# An Antibody Fv against a DUF2000 Domain-Containing Protein

The target is a DUF2000 domain-containing protein from Bacillota: MKCIMIVDENLPTGIIANTTAALGISLASAVNGLIGKKLLDKDGRTHQGITNIPIPILTLSKEEIKVRYDELLEKQDEDIHVIGFSEIAQKSLNYDDYGVKLLGVSKSEINYLGLCLYGPKKKINKLTGNLKMLR

Starting design, heavy and light chains, each numbered sequentially: VH: QVQLVQSGAEVKKPGASVKVSCKASGYTFTKGVMNWVRQAPGQGLEWIGWILPKKGITKYNEKFKGRVTMTRDTSISTAYMELSRLRSDDTAVYYCATGNEESLLGLDYWGQGTLVTVSS VL: DIQMTQSPSSLSASVGDRVTITCKASQNAYNSLAWFQQKPGKAPKALIYSISTLASGVPSRFSGSGSGTDFTLTISSLQPEDFATYYCQQWRNLVATFGQGTKLEIK

Predicted complex (target, then binder):
């Protein structure tokens, strides 16, 4: 199993950071077992569990992210979890505002700041193997 | 500027229906949400429901479900609220209200209100 | 549906007073909470949305705060035009409810 995130590298750094944080929270709810156990250091202090898998962050243009997201949703491959963070979500006041805005748009009207893919390593590599890392 | 202009006052008998209109201007009607709120004499505000004009999708307060129908005509930027099987306790001022671009479910702009009186 | 309970139901105050009105939700309202002012014979006017964001044209003496289930509207120095009825409103899960209102009267 492999996780990757794809963002628009031309976004402001704060927006990229927020996008990946939001996607990570959603992934941890959608897929069990991604959070490791609490750990002790040498002084006996407890460190909260964090992700137990690597999460590389790759880049695509805004336009390419939309094409990839829309295609992945159309294929509905049950082995791949696909999570998108839209411009609508980023610009919404809260989750209820986001919900009503989303009811008012079709897939052609939605653009994405980033997406998260989680699934079998071979499938994820096939989808993302030619993409650049975020620098 | 955003303006909501409602239809005039109405007097109805119990058991009748009333349809209040709300004409919107100063913003893109199909990008907003139109709410309906009422206020009985000397009472507080009571939310009735909203309609999303672009798609005609509605959400109603359960208290009114079965008696309220919200519609719109996007060609004239007008929302409608129809309340059926009227009772005397439906006597109220009925308001339409809409939010702004940052908060669609907000109630930033209000119509002038429509007094509906239900009496025998 | 989330029930909204305002307190007090009425309140007398003098010009210049600091006034606090509270609103308690039966469930977490997150930041889907607003405050309105209404004068007799007039439509309500938006004061605050998202707990603490002032609506356009609202004087800075108005402020909102709170989280979870407990929310507060504060008027830092009451002015003659502030005597009105105040309502909180939530819209969690696309369903709105209003508090019962707080009538603010001149002392």
């Amino acid at each position: 199993m492999k996780c990757i995130m794809i963002v628009d590298e031309n976004l402001p750094t704060g927006i990229i950071a927020n996008t990946t944080a939001a996607l990570g929270i959603s992934l941890a709810s959608a897929v069990n077992g991604l959070i490791g156990k609490k750990l002790l250091d040498k002084d006996g202090r407890t460190h909260q569990g964090i992700t137990n898998i690597p999460i590389p962050i790759l880049t695509l243009s805004k336009e390419e992210i939309k094409v990839r997201y829309d295609e992945l949703l159309e294929k509905q491959d049950e082995d791949i979890h696909v999570i998108g963070f839209s411009e609508i979500a980023q610009k919404s006041l809260n989750y209820d505002d986001y919900g009503v805005k989303l009811l008012g748009v079709s897939k052609s009207e939605i653009n994405y700041l980033g997406l998260c893919l989680y699934g079998p390593k071979k499938k994820i590599n096939k989808l993302t193997g030619n993409l650049k890392m975020l620098r | 500027q955003v303006q909501l202009v409602q239809s005039g006052a109405e007097v109805k008998k119990p058991g009748a229906s009333v349809k209040v209109s709300c004409k919107a201007s100063g913003y893109t009607f199909t990008k907003g949400v139109m709410n309906w709120v009422r206020q009985a004499p000397g009472q507080g505000l009571e939310w009735i429901g909203w309609i999303l004009p672009k798609k005609g999708i509605t959400k109603y307060n359960e208290k009114f479900k079965g008696r309220v129908t919200m519609t719109r005509d996007t060609s004239i930027s007008t929302a409608y609220m129809e309340l059926s099987r009227l009772r005397s306790d439906d006597t109220a001022v009925y308001y339409c209200a809409t939010g702004n671009e940052e908060s669609l479910l907000g109630l930033d702009y209000w119509g002038q209100g429509t007094l509906v009186t239900v009496s025998s | 549906d989330i029930q909204m309970t305002q307190s007090p139901s009425s309140l007398s105050a003098s010009v210049g007073d600091r006034v606090t009105i509270t609103c308690k939700a039966s469930q977490n309202a997150y930041n889907s909470l607003a405050w309105f002012q209404q004068k007799p014979g007039k439509a309500p006017k938006a004061l605050i949305y998202s707990i603490s964001t002032l609506a356009s044209g609202v004087p800075s003496r108005f402020s909102g705060s709170g989280s979870g289930t407990d929310f507060t509207l504060t008027i830092s120095s009451l002015q003659p035009e502030d005597f009105a009825t105040y309502y909180c409103q939530q819209w969690r899960n696309l369903v709105a409810t209003f508090g019962q209102g707080t009538k603010l009267e001149i002392k």

Both the structures and the verdicts below were computed by a prediction model; nothing here was measured in an assay.

## Heavy-chain L104R

The first substitution lay in CDR-H3, where leucine gave way to arginine. The model could not place the starting design reliably, so the contacts of the old L104 were unknown.

The substitution was predicted to diminish binding, and the starting design stayed the running best. R104 had no reliable placement either. A likely reason is that a long, charged side chain was a poor substitute for a hydrophobic one.

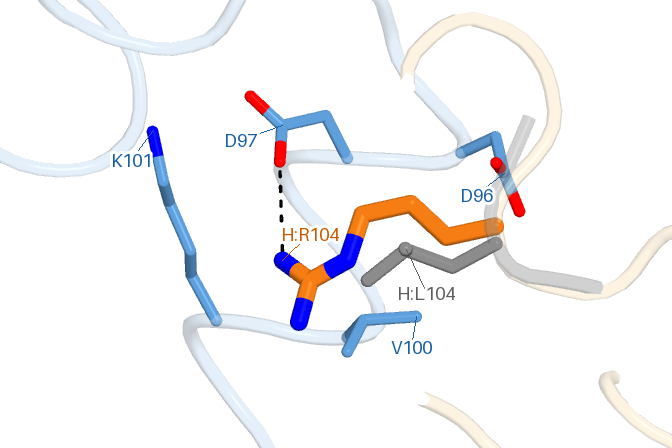
Heavy-chain L104R, with the old binder laid onto the new pose: old side chain gray, new one orange, and target residues D96, D97, V100 and K101 blue. Throughout, dashed lines are the polar contacts of just the one model drawn; the description keeps to bonds found in a majority of the models.

## Heavy-chain L52F

This substitution moved to CDR-H2 and exchanged leucine for phenylalanine, which is also hydrophobic but larger and aromatic. What L52 touched was still unknown.

Binding was again predicted to diminish, so L52 was kept. The model gave F52 no dependable position, which leaves only a tentative reading: the bulkier ring may not have been accommodated here.

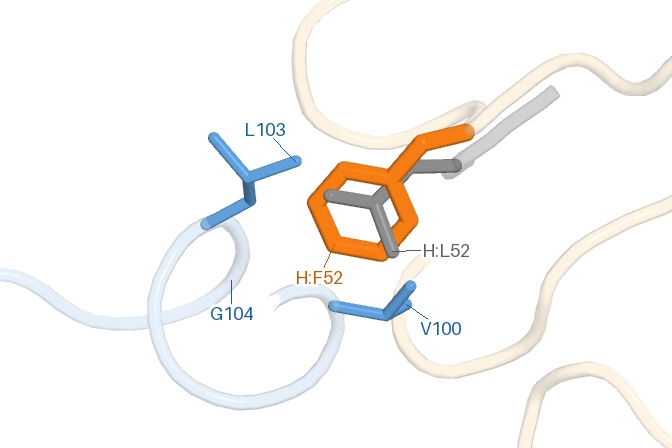
Heavy-chain L52F, shown with target residues V100, L103 and G104.

## Heavy-chain L104K

Position 104 in CDR-H3 was changed once more, this time from leucine to lysine. The contacts of the leucine remained unresolved.

The model expected weaker binding, and the running best did not change. K104 could not be placed with confidence. Like arginine, lysine brings a positive charge where leucine has none, and that shared feature may explain why both were disfavored.

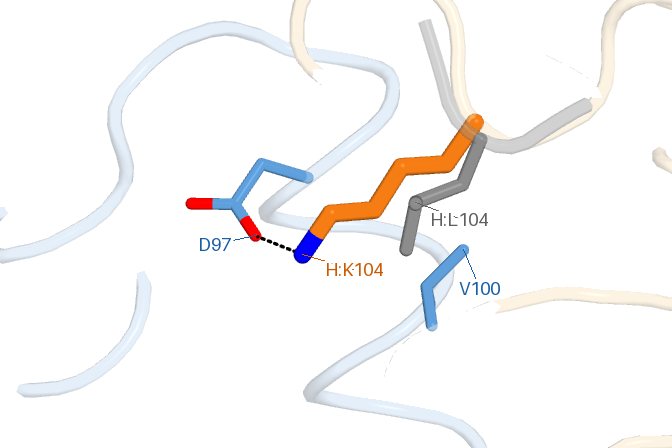
Heavy-chain L104K, with the old binder laid onto the new pose, shown with target residues D97 and V100.

## Heavy-chain K55N

In CDR-H2, lysine was replaced by asparagine, a shorter and uncharged but still polar residue. No contacts could be assigned to K55 beforehand.

This design was predicted to boost binding and became the running best, so N55 was carried forward. The complex could now be modelled with confidence, and the N55 side chain formed a hydrogen bond to the backbone of the target's L103. That bond probably contributed to the gain.

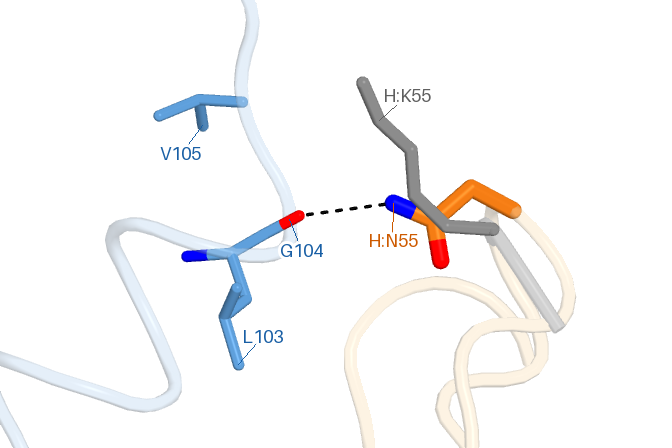
Heavy-chain K55N, shown with target residues L103, G104 and V105.

## Heavy-chain L52Y

With a usable model in hand, the role of heavy-chain L52 became visible: it rested against V100 and L103 of the target. Here it was replaced by tyrosine, which is larger and carries a hydroxyl group.

Binding was predicted to diminish sharply, and L52 stayed. Y52 had no trustworthy placement. Size is again the plausible problem, since tyrosine and phenylalanine are both bulkier than leucine.

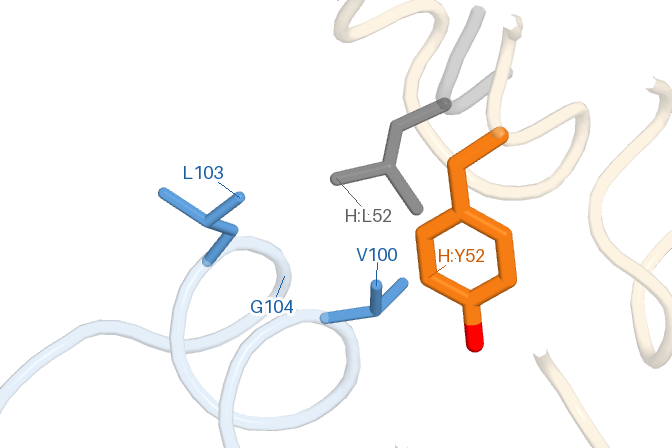
Heavy-chain L52Y, shown with target residues V100, L103 and G104.

## Heavy-chain S103E

S103, in CDR-H3, made only light contact with L93 and D97 of the target. The substitution put glutamate in its place, adding length and a negative charge.

The new design was predicted to bind less well than the running best, and S103 was retained. The pose of E103 was uncertain, but repulsion between its negative charge and that of D97 would fit the result.

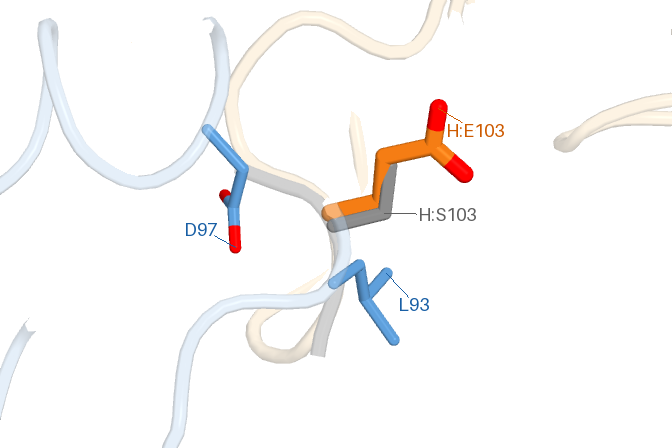
Heavy-chain S103E, shown with target residues L93 and D97.

## Light-chain N93S

This substitution turned to CDR-L3 of the light chain, where the backbone of N93 was hydrogen-bonded to the target's D96. Asparagine was replaced by the smaller serine.

The change was predicted to diminish binding, so N93 remained. S93 could not be placed reliably. The contacts do not explain the loss: the known hydrogen bond came from the backbone, which serine has too.

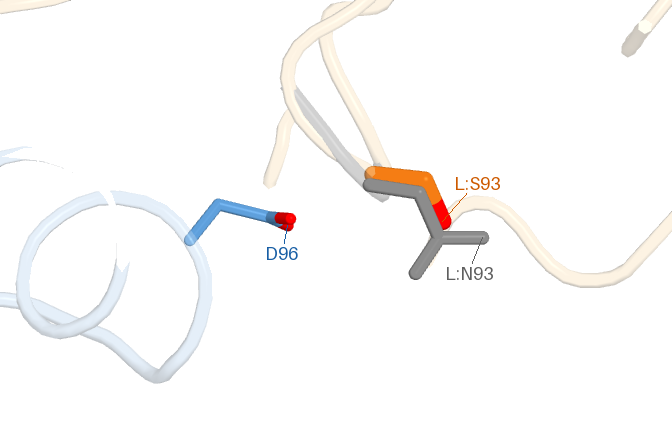
Light-chain N93S, shown with target residue D96.

## Heavy-chain L104W + light-chain R92G

Two substitutions were made together. Heavy-chain L104 was now seen to lie against V100 and K101, with its backbone hydrogen-bonded to D97; it became tryptophan. Light-chain R92, in CDR-L3, lay against D96 and formed a salt bridge with it; it became glycine, which has no side chain to do so.

The pair was predicted to diminish binding severely, and neither substitution was kept. Neither new residue had a dependable pose. Losing the salt bridge could account for part of the drop, but the two effects cannot be separated.

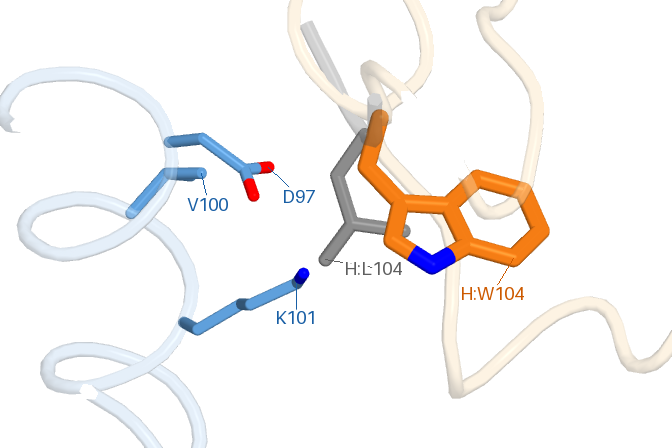
Heavy-chain L104W from the paired design, laid onto the earlier design's pose, shown with target residues D97, V100 and K101.

## Light-chain A29S

A29 sits in CDR-L1 and had no lasting contact with the target. Serine is only slightly larger, but it adds a polar hydroxyl group.

The design was predicted to boost binding by a large margin, and S29 joined N55 in the running best. Yet S29 itself made no lasting contact. Elsewhere, heavy-chain L105 now met D96 and light-chain Y30 met Y95, while light-chain N31 lost its contact with N94 and S32 lost hydrogen bonds to N94 and D96. This mixed exchange does not explain so large a gain.

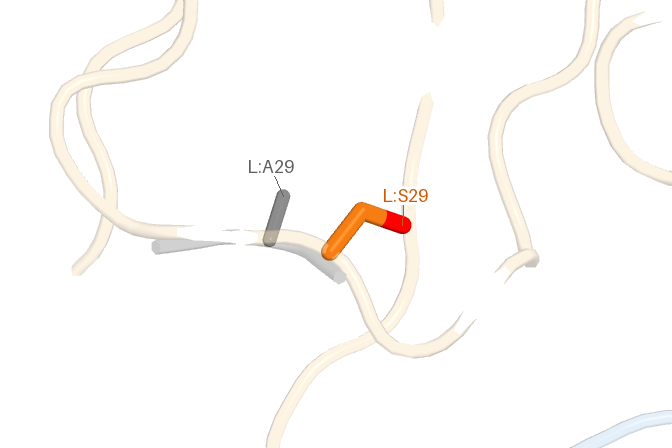
Light-chain A29S, with no target residue close enough to be drawn.

## Light-chain W91N

In CDR-L3, W91 rested against the target's D96. The substitution exchanged this large aromatic residue for small, polar asparagine.

A steep loss of binding was predicted, and W91 was kept. N91 had no reliable placement. The likeliest reason is that asparagine could not replace the broad surface of the tryptophan ring.

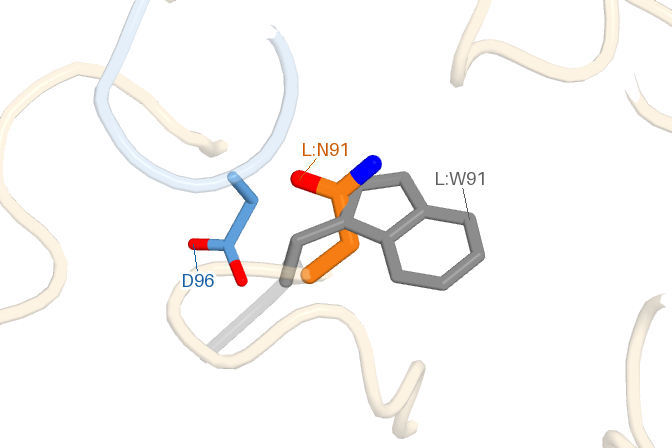
Light-chain W91N, laid onto the earlier design's pose, shown with target residue D96.

## Light-chain T53K

T53, in CDR-L2, had no lasting contact with the target. Lysine in its place offered a longer reach and a positive charge.

Predicted binding was essentially unchanged, and the running best kept T53. K53 only grazed L93, a hydrophobic residue that offers a lysine's charge no partner, which may be why the added length brought no benefit.

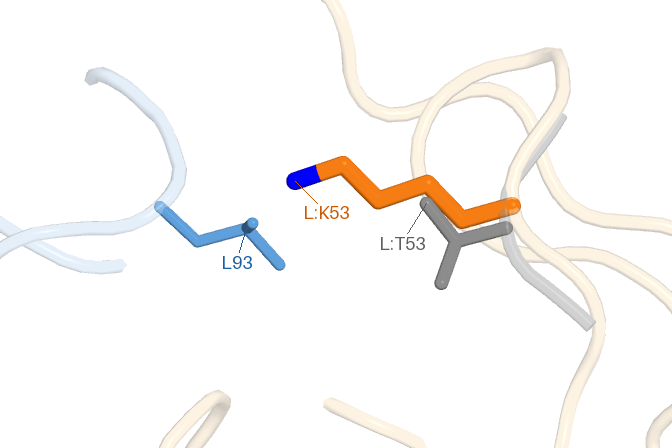
Light-chain T53K, shown with target residue L93.

## Heavy-chain G106L + light-chain Y30S

This design paired two substitutions. Heavy-chain G106, in CDR-H3, had no lasting contact and became leucine. Light-chain Y30, in CDR-L1, lay against the target's Y95 and became the much smaller serine.

Together they were predicted to boost binding, and both were carried forward. L106 now met L93, as did the neighboring S103. S30 still touched Y95 and gained a hydrogen bond to D96. New hydrophobic contact at L93 and the new polar bond are both plausible contributors, but the credit cannot be divided between them.

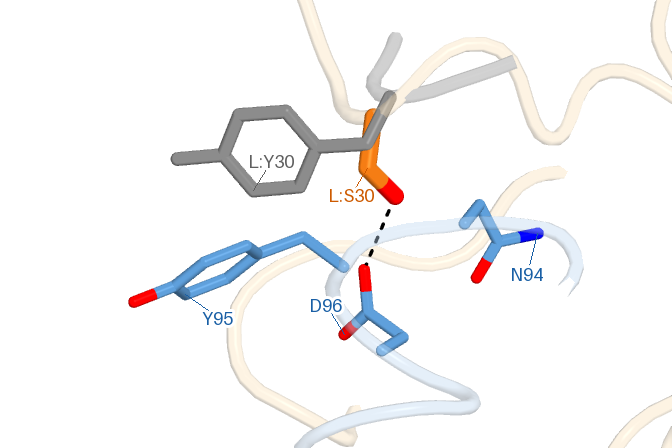
Light-chain Y30S from the paired design, shown with target residues N94, Y95 and D96.

## Heavy-chain N55K + light-chain L94I

Heavy-chain N55, whose side chain was hydrogen-bonded to the backbone of L103, became lysine. In the same design, light-chain L94 in CDR-L3 became isoleucine, a branched residue of similar size. L94 lay against D96, G99 and V100, and its backbone was hydrogen-bonded to D96.

The model predicted a large drop in binding, so N55 and L94 both stayed. K55 lost the bond to L103 and rested against G104 instead. I94 kept its backbone bond but no longer touched G99. Contacts also vanished between heavy-chain V33 and V100, and between light-chain S30 and Y95. The lost N55 bond is a reasonable suspect, though the share of each substitution is unknown.

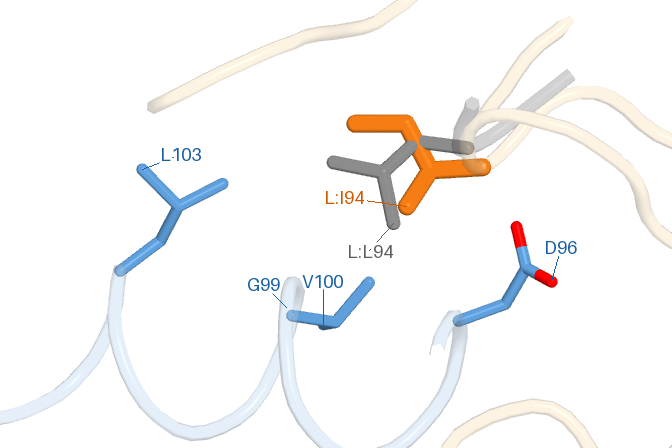
Light-chain L94I from the paired design, shown with target residues D96, G99, V100 and L103.

## Light-chain L94K

Here light-chain L94 was changed alone, from leucine to lysine. The leucine had the same contacts as before: D96, G99 and V100, plus the backbone bond to D96.

This design was predicted to diminish binding, and the running best kept L94. K94 retained the backbone bond and reached G99, V100 and L103. Heavy-chain L105 gained D97, but heavy-chain V33 and L104 lost V100, and W50 lost L103. A charged side chain was probably a poor match for hydrophobic V100 and L103.

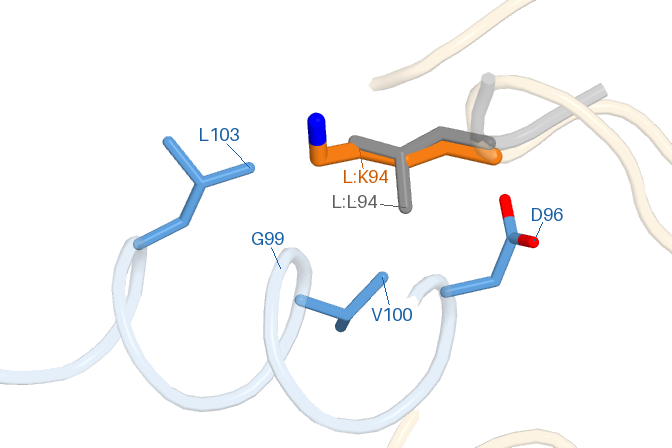
Light-chain L94K, shown with target residues D96, G99, V100 and L103.

## Heavy-chain K54Y

In CDR-H2, the side chain of K54 made a hydrogen bond to the backbone of G104 and a salt bridge with the target's E109. Tyrosine, aromatic and uncharged, took its place.

Weaker binding was predicted, and K54 was retained. Y54 touched G104 but made neither polar contact. Heavy-chain W50 also lost L103, and light-chain S30 lost Y95. The missing positive charge, which had paired with E109, is the likely reason.

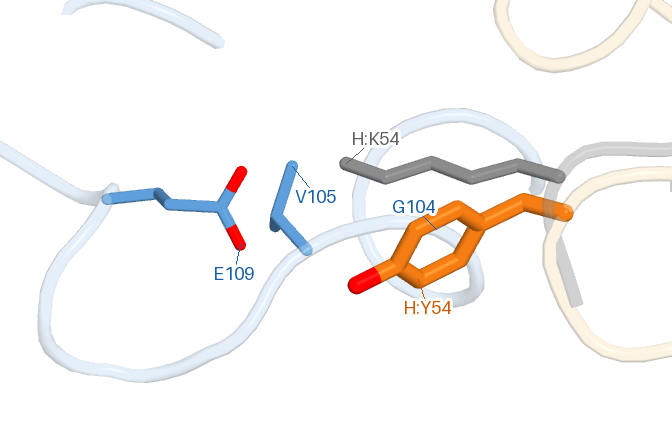
Heavy-chain K54Y, shown with target residues G104, V105 and E109.

## The overall best

The overall best design carried heavy-chain K55N and G106L with light-chain A29S and Y30S. It was predicted to bind far better than the starting design: VH: QVQLVQSGAEVKKPGASVKVSCKASGYTFTKGVMNWVRQAPGQGLEWIGWILPKNGITKYNEKFKGRVTMTRDTSISTAYMELSRLRSDDTAVYYCATGNEESLLLLDYWGQGTLVTVSS VL: DIQMTQSPSSLSASVGDRVTITCKASQNSSNSLAWFQQKPGKAPKALIYSISTLASGVPSRFSGSGSGTDFTLTISSLQPEDFATYYCQQWRNLVATFGQGTKLEIK

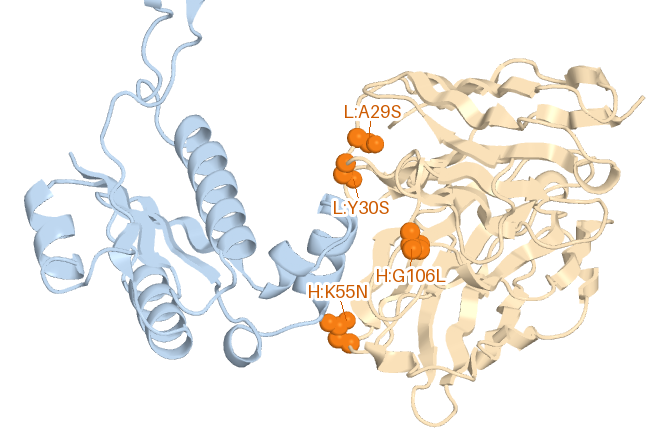
The whole final complex, with the target pale blue, the binder pale orange, and the side chains that differ from the start as orange spheres.

## What this target wants from a binder

The predictions favor a hydrophobic center in the heavy chain, facing V100 and L103 of the target. V33, W50, L52, I57, L104 and L105 supply it. At L52, leucine was favored over the larger phenylalanine and tyrosine. At L104, the positive charges of arginine and lysine were disfavored; tryptophan also fared badly, but only alongside R92G.

Around that center, polar partners matter. Heavy-chain K54 suits E109 through its positive charge, and N55 suits the exposed backbone of L103. Lysine at 55 was disfavored against asparagine when tested alone, and again in a pair. S103 is best left small and uncharged, since glutamate there was predicted to hurt. L106 adds hydrophobic contact at L93, although its benefit was never separated from that of Y30S.

In the light chain, the predictions favor keeping the broad aromatic W91 against D96, and leucine at 94 over lysine. Isoleucine at 94 remains unresolved because it was tested only with N55K. N93 was favored over serine for reasons the contacts do not show. S30 offers D96 a hydrogen bond, and S29 came with a large predicted gain that remains unexplained. Position 53 appeared tolerant of lysine.

The main things to avoid are added bulk at heavy-chain 52, charge in the hydrophobic center, negative charge near D97, and the loss of the lysine that pairs with E109.